Side-chain substitutions in an antibody Fv directed at an Spx/MgsR regulator

The target was a transcriptional regulator of the Spx/MgsR family from Gammaproteobacteria, possibly a single domain of the full protein.

Target sequence: MQSFLYGIPNCDTVRKARTWLEQAQIPYTFYDIRTQGLSADLIQTWIALFGWQALVNKRSTTWRQLTDAQKADLNEQTLIPLLIEYPTLLKRPLYQDTQGGLLGFQAQQWQAYFANHQEKHPSI

Starting Fv: VH: EVQLVQSGAEVKKPGSSVKVSCKASGYTSTLASYSWVRQAPGQGLEWMGVINTLRNRTNYAQKFQGRVTITADESTSTAYMELSSLRSEDTAVYYCARQELTSDTFNDYWGQGTLVTVSS VL: NFMLTQPHSVSESPGKTVTISCTRSSGSTGDGITQWYQQRPGSAPTTVIYEDTNKPSGVPDRFSGSIDSSSNSASLTISGLKTEDEADYYCQSSKGSGGQYVFGGGTKLTVL

The two are predicted to dock like this:
């Protein structure tokens, strides 16, 4: 199964999630959203998983610099080009596998997800 | 406060096996990762392997693959490390460390260590 | 597999600053999370840096961790050295996807 962790490497919550996944022995591929960018297809997948409102990092500097008109105009269609242009608007970390995903790191939420959505992996 | 208490020192003959226990108390959740690390006299730390109780998955250092078995008993909150086909080079202090998988805060706790001496 | 290389020993006077390097032989330091451990004689290791740069409760502010991508290394810096800082120091990292964990060879810090 292919699984990804999306974020920025020097972000505190991303580091917490990576540490947790390693301790739990859950495989993942790290994806640096600043250097590798985001595609419309990927964002549409996330909108289906989480809803567009949940994807927005309202604590980011980028969010605070958006005009009131830009914020009022946000919907599932207008968010896509905005995230492509400003990946740091994405709430992170974002974990995704073939069974679903997780948004933002919280240990109890994450352990509950993997307890209920177990993946088969070779134990080697 | 979390505490890890390991089983006592052991003296073993070459070719035998040893099983070291690591009992946890004071934790808030039984879902945890247990790591085993050893240190030969005058030498550095050496990672041996890990088990997590969320998925009951183990991962062993390549050097010990085939000789080490790490298990955990969630009902007693005790992890075990068994090393077989012992040699004099396996003389070391064996440590366990535990991290709770339900905590957002740092929670790395170490046992007191168990000296295993392998000699004729 | 990869190795983490540390200097065998470092020494410095009380009040001064020391930096202990931890250089990764293959892959990137960003592939895994770096931790640092202090070990005093006769004692179990204790964590002084986790998640690359963070300090557990009770670790003095004079300890800091850093990552340098250009040299593929991590560093532990101890400022305002005290005699109680005399210990062995180990870095640890992994490949970052449930792989093997590796310790550096350790650095003996002497405070003269």
């Amino acid at each position: 199964m292919q699984s990804f962790l999306y974020g920025i490497p020097n972000c505190d919550t991303v580091r917490k999630a990576r540490t947790w996944l390693e301790q739990a022995q859950i495989p993942y591929t790290f994806y640096d959203i600043r250097t590798q960018g985001l595609s419309a297809d990927l964002i549409q997948t996330w909108i289906a998983l989480f809803g567009w409102q949940a994807l927005v990092n309202k604590r980011s500097t980028t969010w605070r610099q958006l005009t009131d008109a830009q914020k009022a105009d946000l919907n599932e269609q207008t968010l896509i080009p905005l995230l492509i242009e400003y990946p740091t608007l994405l709430k992170r970390p974002l974990y995704q596998d073939t069974q679903g995903g997780l948004l933002g790191f919280q240990a109890q939420q994450w352990q509950a997800y993997f307890a209920n959505h177990q993946e088969k992996h070779p134990s080697i | 406060e979390v505490q890890l208490v390991q089983s006592g020192a052991e003296v073993k003959k070459p070719g035998s096996s040893v099983k070291v226990s690591c009992k946890a108390s004071g934790y808030t959740s039984t879902l945890a990762s247990y790591s085993w690390v050893r240190q030969a006299p005058g030498q550095g730390l050496e990672w041996m392997g890990v088990i997590n109780t969320l998925r009951n998955r183990t991962n062993y250092a390549q050097k010990f693959q085939g000789r080490v078995t790490i298990t955990a008993d969630e009902s007693t909150s005790t992890a075990y490390m068994e090393l077989s086909s012992l040699r004099s080079e396996d003389t070391a202090v064996y440590y366990c460390a535990r991290q709770e998988l339900t905590s957002d805060t740092f929670n790395d706790y170490w046992g007191q260590g168990t000296l295993v001496t392998v000699s004729s | 597999n990869f190795m983490l290389t540390q200097p065998h020993s470092v020494s410095e006077s009380p009040g001064k600053t020391v930096t202990i390097s931890c250089t990764r032989s293959s892959g990137s330091t960003g592939d895994g999370i770096t931790q640092w451990y202090q070990q005093r004689p006769g004692s179990a290791p204790t964590t002084v840096i986790y998640e690359d740069t963070n300090k557990p409760s009770g670790v003095p502010d004079r300890f800091s961790g850093s990552i340098d991508s250009s040299s593929n290394s991590a560093s532990l810096t101890i400022s305002g050295l005290k005699t109680e800082d005399e210990a062995d120091y180990y870095c640890q990292s992994s490949k970052g996807s449930g792989g093997q964990y590796v310790f550096g060879g350790g650095t003996k810090l002497t405070v003269l």

The site comprised a helical stretch from Asp12 to Ala24, the following loop through Tyr28, and a second, mostly helical segment from Phe105 to Gln118. Binder residues carry the prefix H: (heavy chain) or L: (light chain), and target residues have none. Numbering is sequential along each chain rather than by an antibody convention. All structures and binding outcomes were computed, not measured. Each design was made from, and compared with, the best so far, called the incumbent.

1. H:N52F + L:Y101K was predicted to be severely damaging. H:Asn52 in CDR-H2 and L:Tyr101 in CDR-L3 had hydrogen-bonded to the backbone of Ala24 and Glu22, respectively. Phenylalanine cannot form such a side-chain bond, and lysine has a different shape and charge from tyrosine, but the variant could not be placed reliably and neither substitution could be blamed alone.

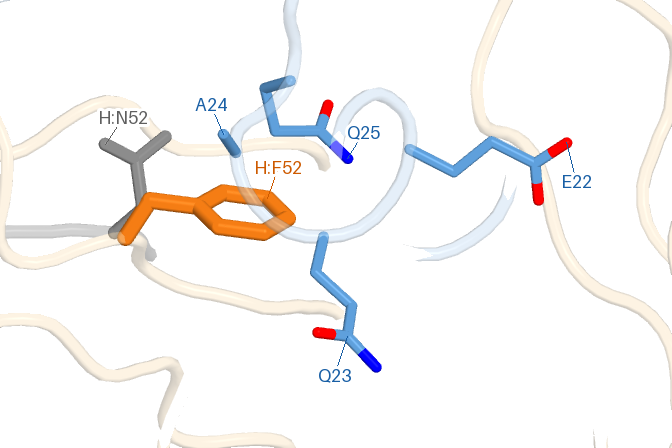
H:N52F overlaid on the earlier pose, with the old side chain gray, the new one orange and target residues Glu22 to Gln25 blue. Each close-up shows one of several predicted models, with close polar atoms joined by dashes; the discussion ignores those that don't recur across predictions.

2. H:S33N scored far below the starting design. H:Ser33 in CDR-H1 had rested against Gln23 and hydrogen-bonded to its backbone. No dependable binding arrangement emerged with asparagine, which is also polar but may have been too large for so close an approach.

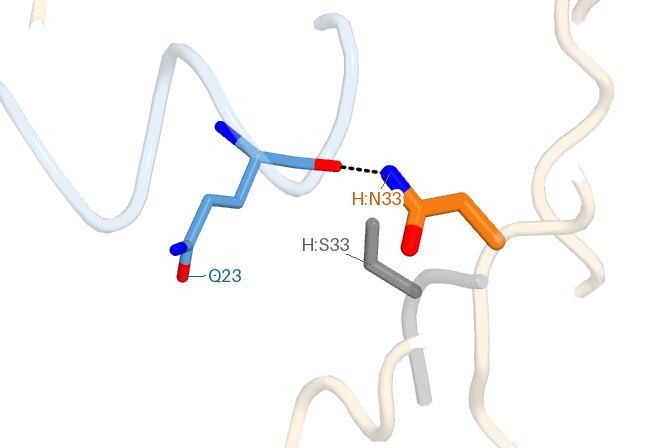
H:S33N beside target Gln23.

3. H:L101V + H:T102F was expected to be a much weaker binder. In CDR-H3, H:Leu101 had covered Gln23 and Ala24 while its backbone bonded to Trp20, and H:Thr102 had lain against Gln111. The new complex was too uncertain to interpret. Shortening the leucine might have left a gap, or the added ring might have caused crowding.

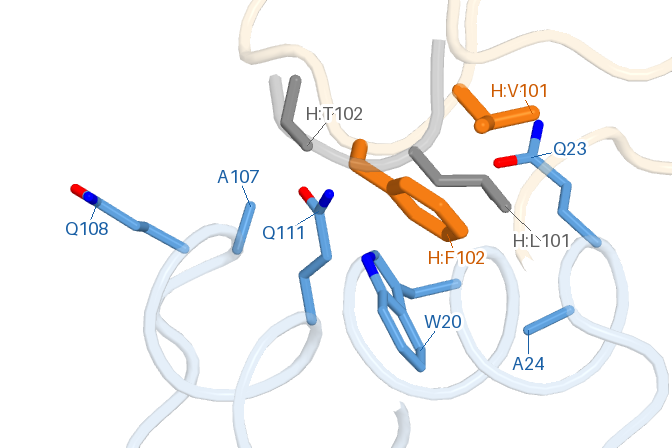
H:L101V + H:T102F with target Trp20, Gln23, Ala24 and Gln111.

4. Predicted affinity was far lower for H:L54G + H:R57N. In CDR-H2, H:Leu54 had nestled against Trp20, Gln111 and Ala115, whereas H:Arg57 only grazed Gln25 and Pro27. The variant lacked a credible pose. Losing a hydrophobic side chain that spanned both helical segments was a plausible cause, though it was not tested separately.

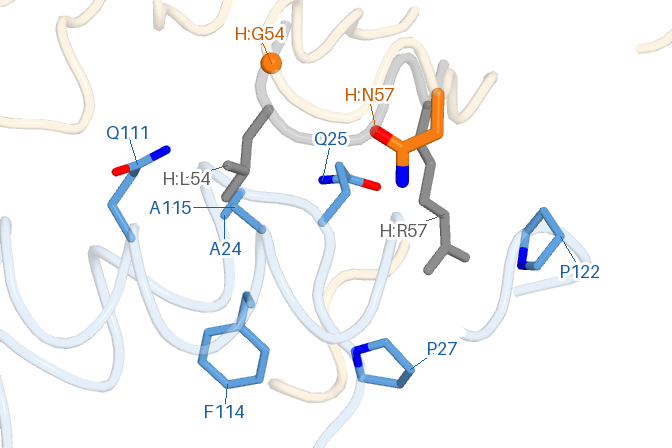
H:L54G + H:R57N near target Gln25, Pro27, Gln111 and Ala115.

5. L:T53K was predicted to be advantageous and became the incumbent. In CDR-L2, L:Thr53 had hydrogen-bonded to Arg15. The longer lysine lay along Arg15 and reached Asp12 to form a salt bridge. These gains apparently outweighed the cost of bringing two positive charges close together.

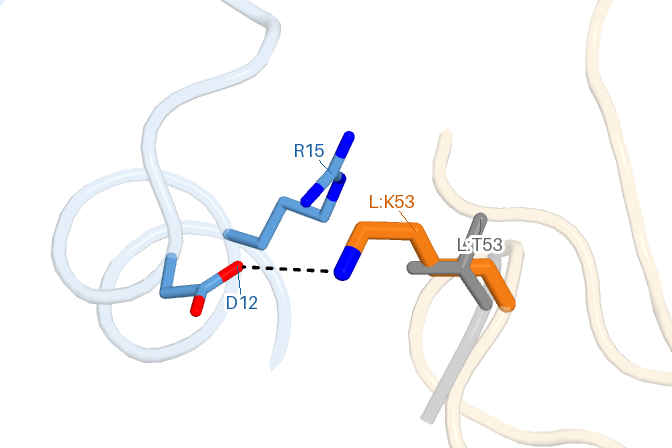
L:T53K with target Asp12 and Arg15.

6. H:Q99F + H:L101F was expected to help, and both substitutions were carried forward. H:Gln99 in CDR-H3 had leaned on Gln23 alone, whereas H:Phe99 also covered Thr19 and Trp20. H:Phe101 kept the leucine's contacts and added packing against Trp20, while H:Ser33 gained a hydrogen bond to Gln23. Broad aromatic faces probably suited the surface around the tryptophan, although their separate shares were unresolved.

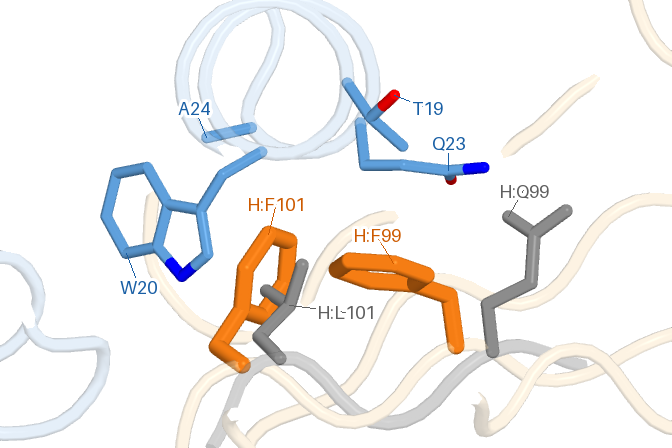
H:Q99F + H:L101F with target Thr19, Trp20, Gln23 and Ala24.

7. L:T29I + L:Y101F scored above the incumbent and replaced it. Neither L:Thr29 nor L:Ile29, in CDR-L1, made a persistent target contact. L:Tyr101 by now only brushed Glu22 and Gln23, as did its replacement. Elsewhere in CDR-L3, L:Ser97 gained packing against Tyr28, suggesting an indirect effect, but the substituted residues' own contacts did not explain the result.

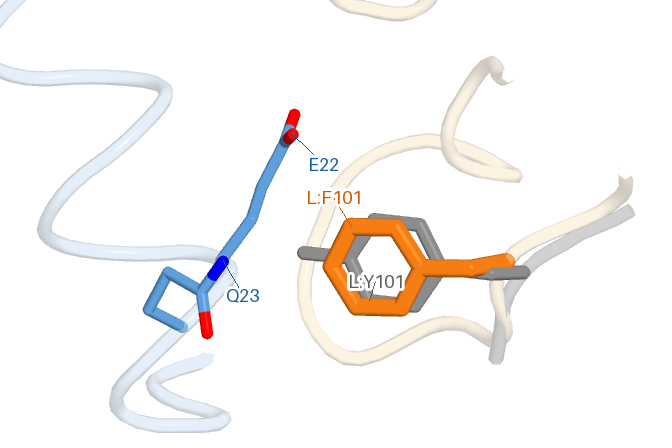
L:Y101F near target Glu22 and Gln23.

8. H:R55K + L:S97I was expected to hurt considerably. H:Arg55 in CDR-H2 had lain against Ile26, whereas lysine bonded to the backbone of His117. L:Ser97 had contacted Pro27 and Tyr28 and hydrogen-bonded to the latter's backbone, but isoleucine, lacking a hydroxyl, scarcely met either. The pose shifted, H:Leu54 and H:Phe99 lost their packing against Trp20, and H:Arg57 lost a backbone bond to Gln25, so the disturbance seemed to spread across the interface.

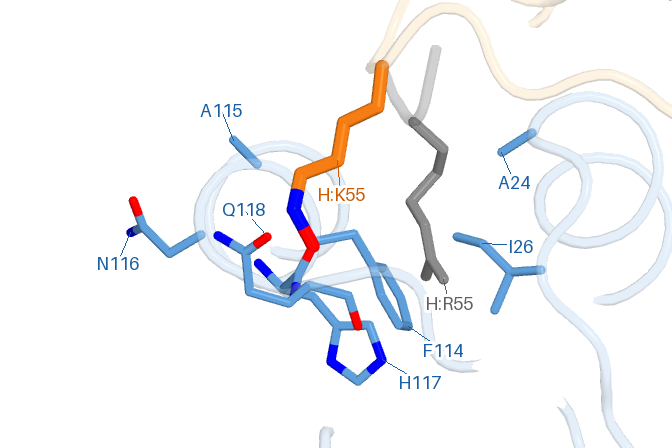
H:R55K with target Ile26, His117 and nearby residues.

9. H:F99Q + L:D31Q gave much lower predicted affinity. The restored H:Gln99 kept Gln23 but gave up Thr19 and Trp20, while L:Gln31 in CDR-L1 preserved the backbone bond to Arg18. H:Thr102 lost its contact with Gln111, and hydrogen bonds from H:Asp104 to Ala107 and from L:Ser94 to Glu22 disappeared, despite some gains in light-chain contacts. This was consistent with a role for the H:Phe99 ring, though removing the charge of L:Asp31 may also have mattered.

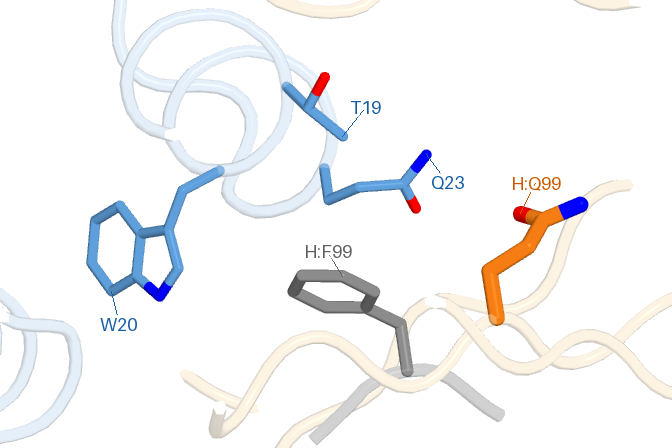
H:F99Q with target Thr19, Trp20 and Gln23.

10. H:R57K + H:F99Y was predicted to be tolerated, scoring about level with the incumbent, which was retained. H:Lys57 bonded to Gln25 through its backbone, as arginine had, and H:Tyr99 still covered Thr19, Trp20 and Gln23. Conserving the positive charge and the aromatic ring presumably sufficed.

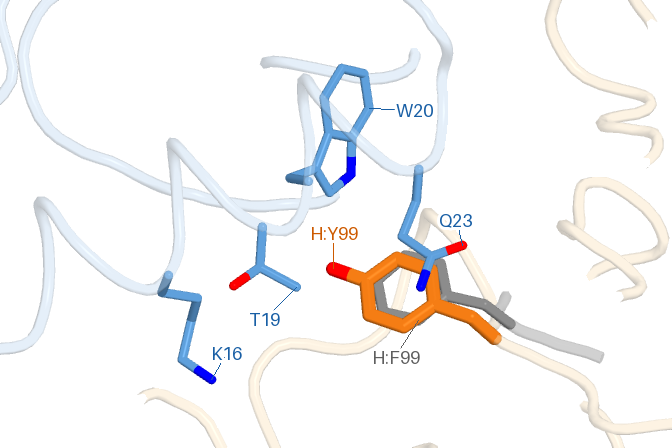
H:F99Y among target Lys16, Thr19, Trp20 and Gln23.

11. L:S94Y scored far below the incumbent. The hydroxyl of L:Ser94 in CDR-L3 had hydrogen-bonded to Glu22, and the variant yielded no trustworthy complex. Tyrosine carries its hydroxyl beyond a bulky ring and probably could not fit the same space.

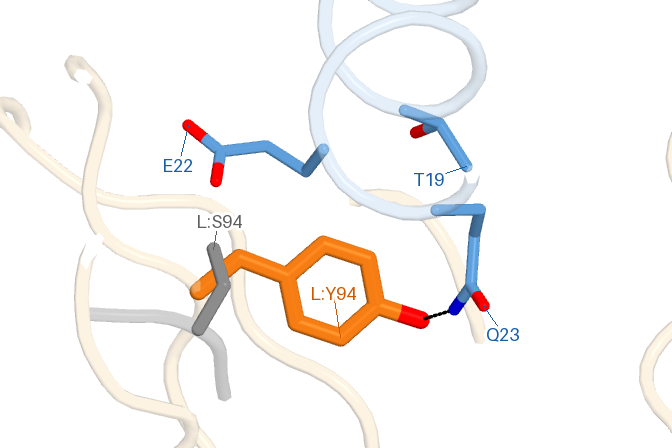
L:S94Y near target Thr19, Glu22 and Gln23.

12. L:I33D was predicted to be strongly damaging. L:Ile33 in CDR-L1 had sat against Arg15 and Arg18. Although aspartate might seem a natural partner for them, no convincing pose was found. The isoleucine may have been covering the arginines' hydrocarbon stems, a task poorly suited to a short, charged side chain.

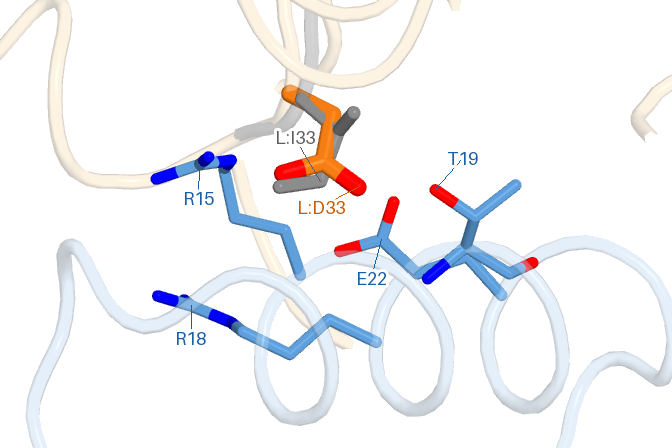
L:I33D overlaid on the earlier pose, with target Arg15, Arg18, Thr19 and Glu22.

13. H:F101W + H:S103D was expected to be a far weaker binder. H:Phe101 had fitted against Trp20, Gln23 and Ala24, while H:Ser103 only skimmed Ala107. With the variant's placement uncertain, either an oversized indole or an unfavorable new charge in CDR-H3 could have been responsible.

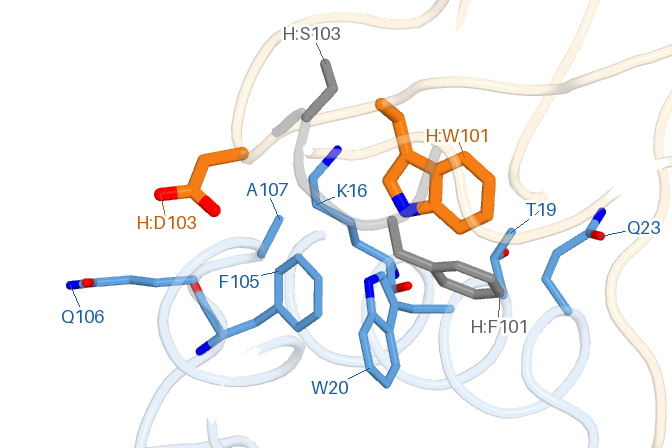
H:F101W + H:S103D overlaid on the earlier pose, near target Trp20, Gln23 and Ala107.

14. H:T102V left predicted affinity about unchanged and was not adopted. Threonine had rested against Gln111, whereas the similarly shaped valine made only glancing contact with Ala107, Gln108 and Gln111. Neither the hydroxyl nor that packing appeared essential.

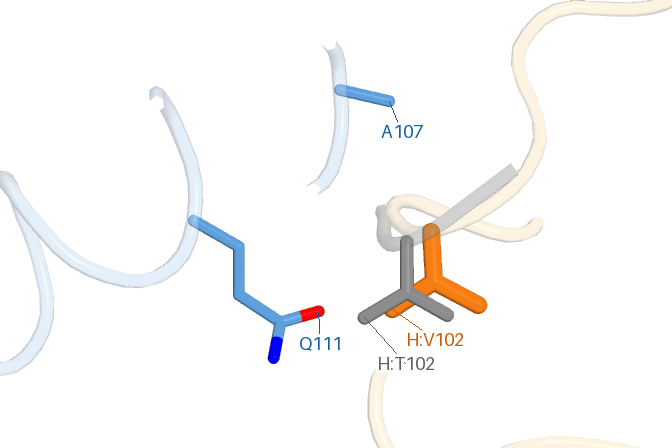
H:T102V beside target Ala107 and Gln111.

15. H:N59H + L:S94N was expected to hurt greatly. H:Asn59 in CDR-H2 made only marginal contact with Gln25 in the incumbent, while L:Ser94 bonded to Glu22. No reliable arrangement was obtained. As with L:S94Y, a larger residue may have disrupted the serine's fit, but a contribution from the histidine could not be excluded.

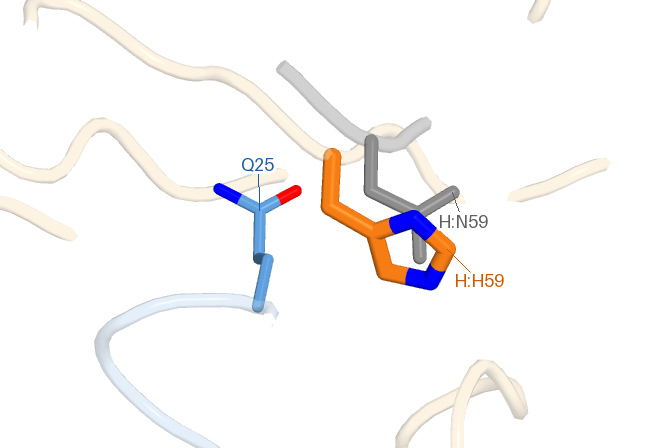
H:N59H overlaid on the earlier pose, beside target Gln25.

16. H:S33A was predicted to be tolerated, with no clear gain, and the incumbent stood. Alanine stayed against Gln23 without the serine's hydrogen bond. Together with H:S33N, this suggested that small size mattered more here than polarity.

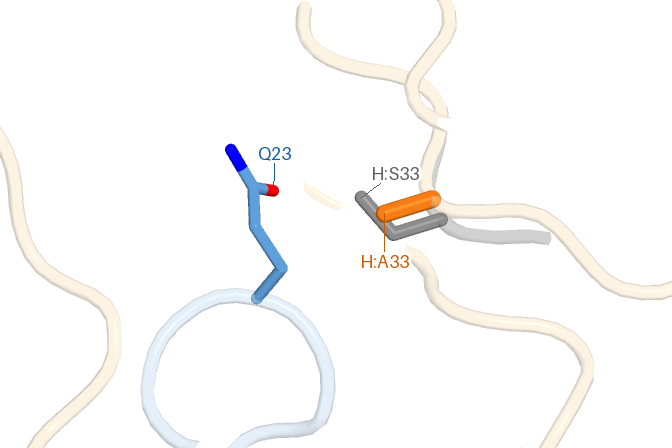
H:S33A beside target Gln23.

The best overall was design 7, which scored far above the start and had a confidently predicted interface. It carried H:Q99F + H:L101F + L:T29I + L:T53K + L:Y101F.

Final Fv: VH: EVQLVQSGAEVKKPGSSVKVSCKASGYTSTLASYSWVRQAPGQGLEWMGVINTLRNRTNYAQKFQGRVTITADESTSTAYMELSSLRSEDTAVYYCARFEFTSDTFNDYWGQGTLVTVSS VL: NFMLTQPHSVSESPGKTVTISCTRSSGSIGDGITQWYQQRPGSAPTTVIYEDKNKPSGVPDRFSGSIDSSSNSASLTISGLKTEDEADYYCQSSKGSGGQFVFGGGTKLTVL

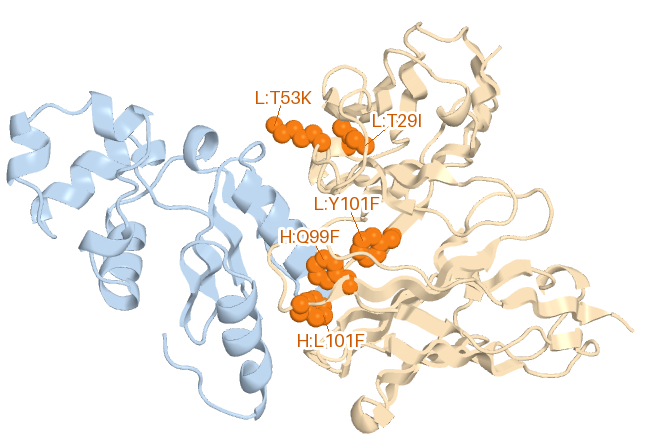
The final complex, with the target pale blue, the binder pale orange and side chains differing from the start as orange spheres.

The predictions favored a hydrophobic center over Thr19, Trp20, Gln23 and Ala24, supplied by H:Phe99 (or tyrosine) and H:Phe101, with H:Leu54 linking Trp20 to Gln111 and Ala115. Around it they favored small residues: H:Ser33 or alanine against Gln23, L:Ser94 at Glu22, and probably L:Ser97 at Tyr28. The basic patch at Arg15 and Arg18 was best served by long or nonpolar side chains, L:Lys53 and L:Ile33. The lysine's salt bridge to Asp12 was absent from the final model, so its packing against Arg15 may have been the more durable contribution. H:Thr102 accepted valine.

The predictions disfavored enlarging H:Ser33 or L:Ser94, and replacing L:Ile33 with aspartate despite the nearby arginines. They also argued against removing the H:Leu54 side chain or the H:Phe99 ring, and against valine or tryptophan in place of H:Phe101, although those cautions rested on paired substitutions.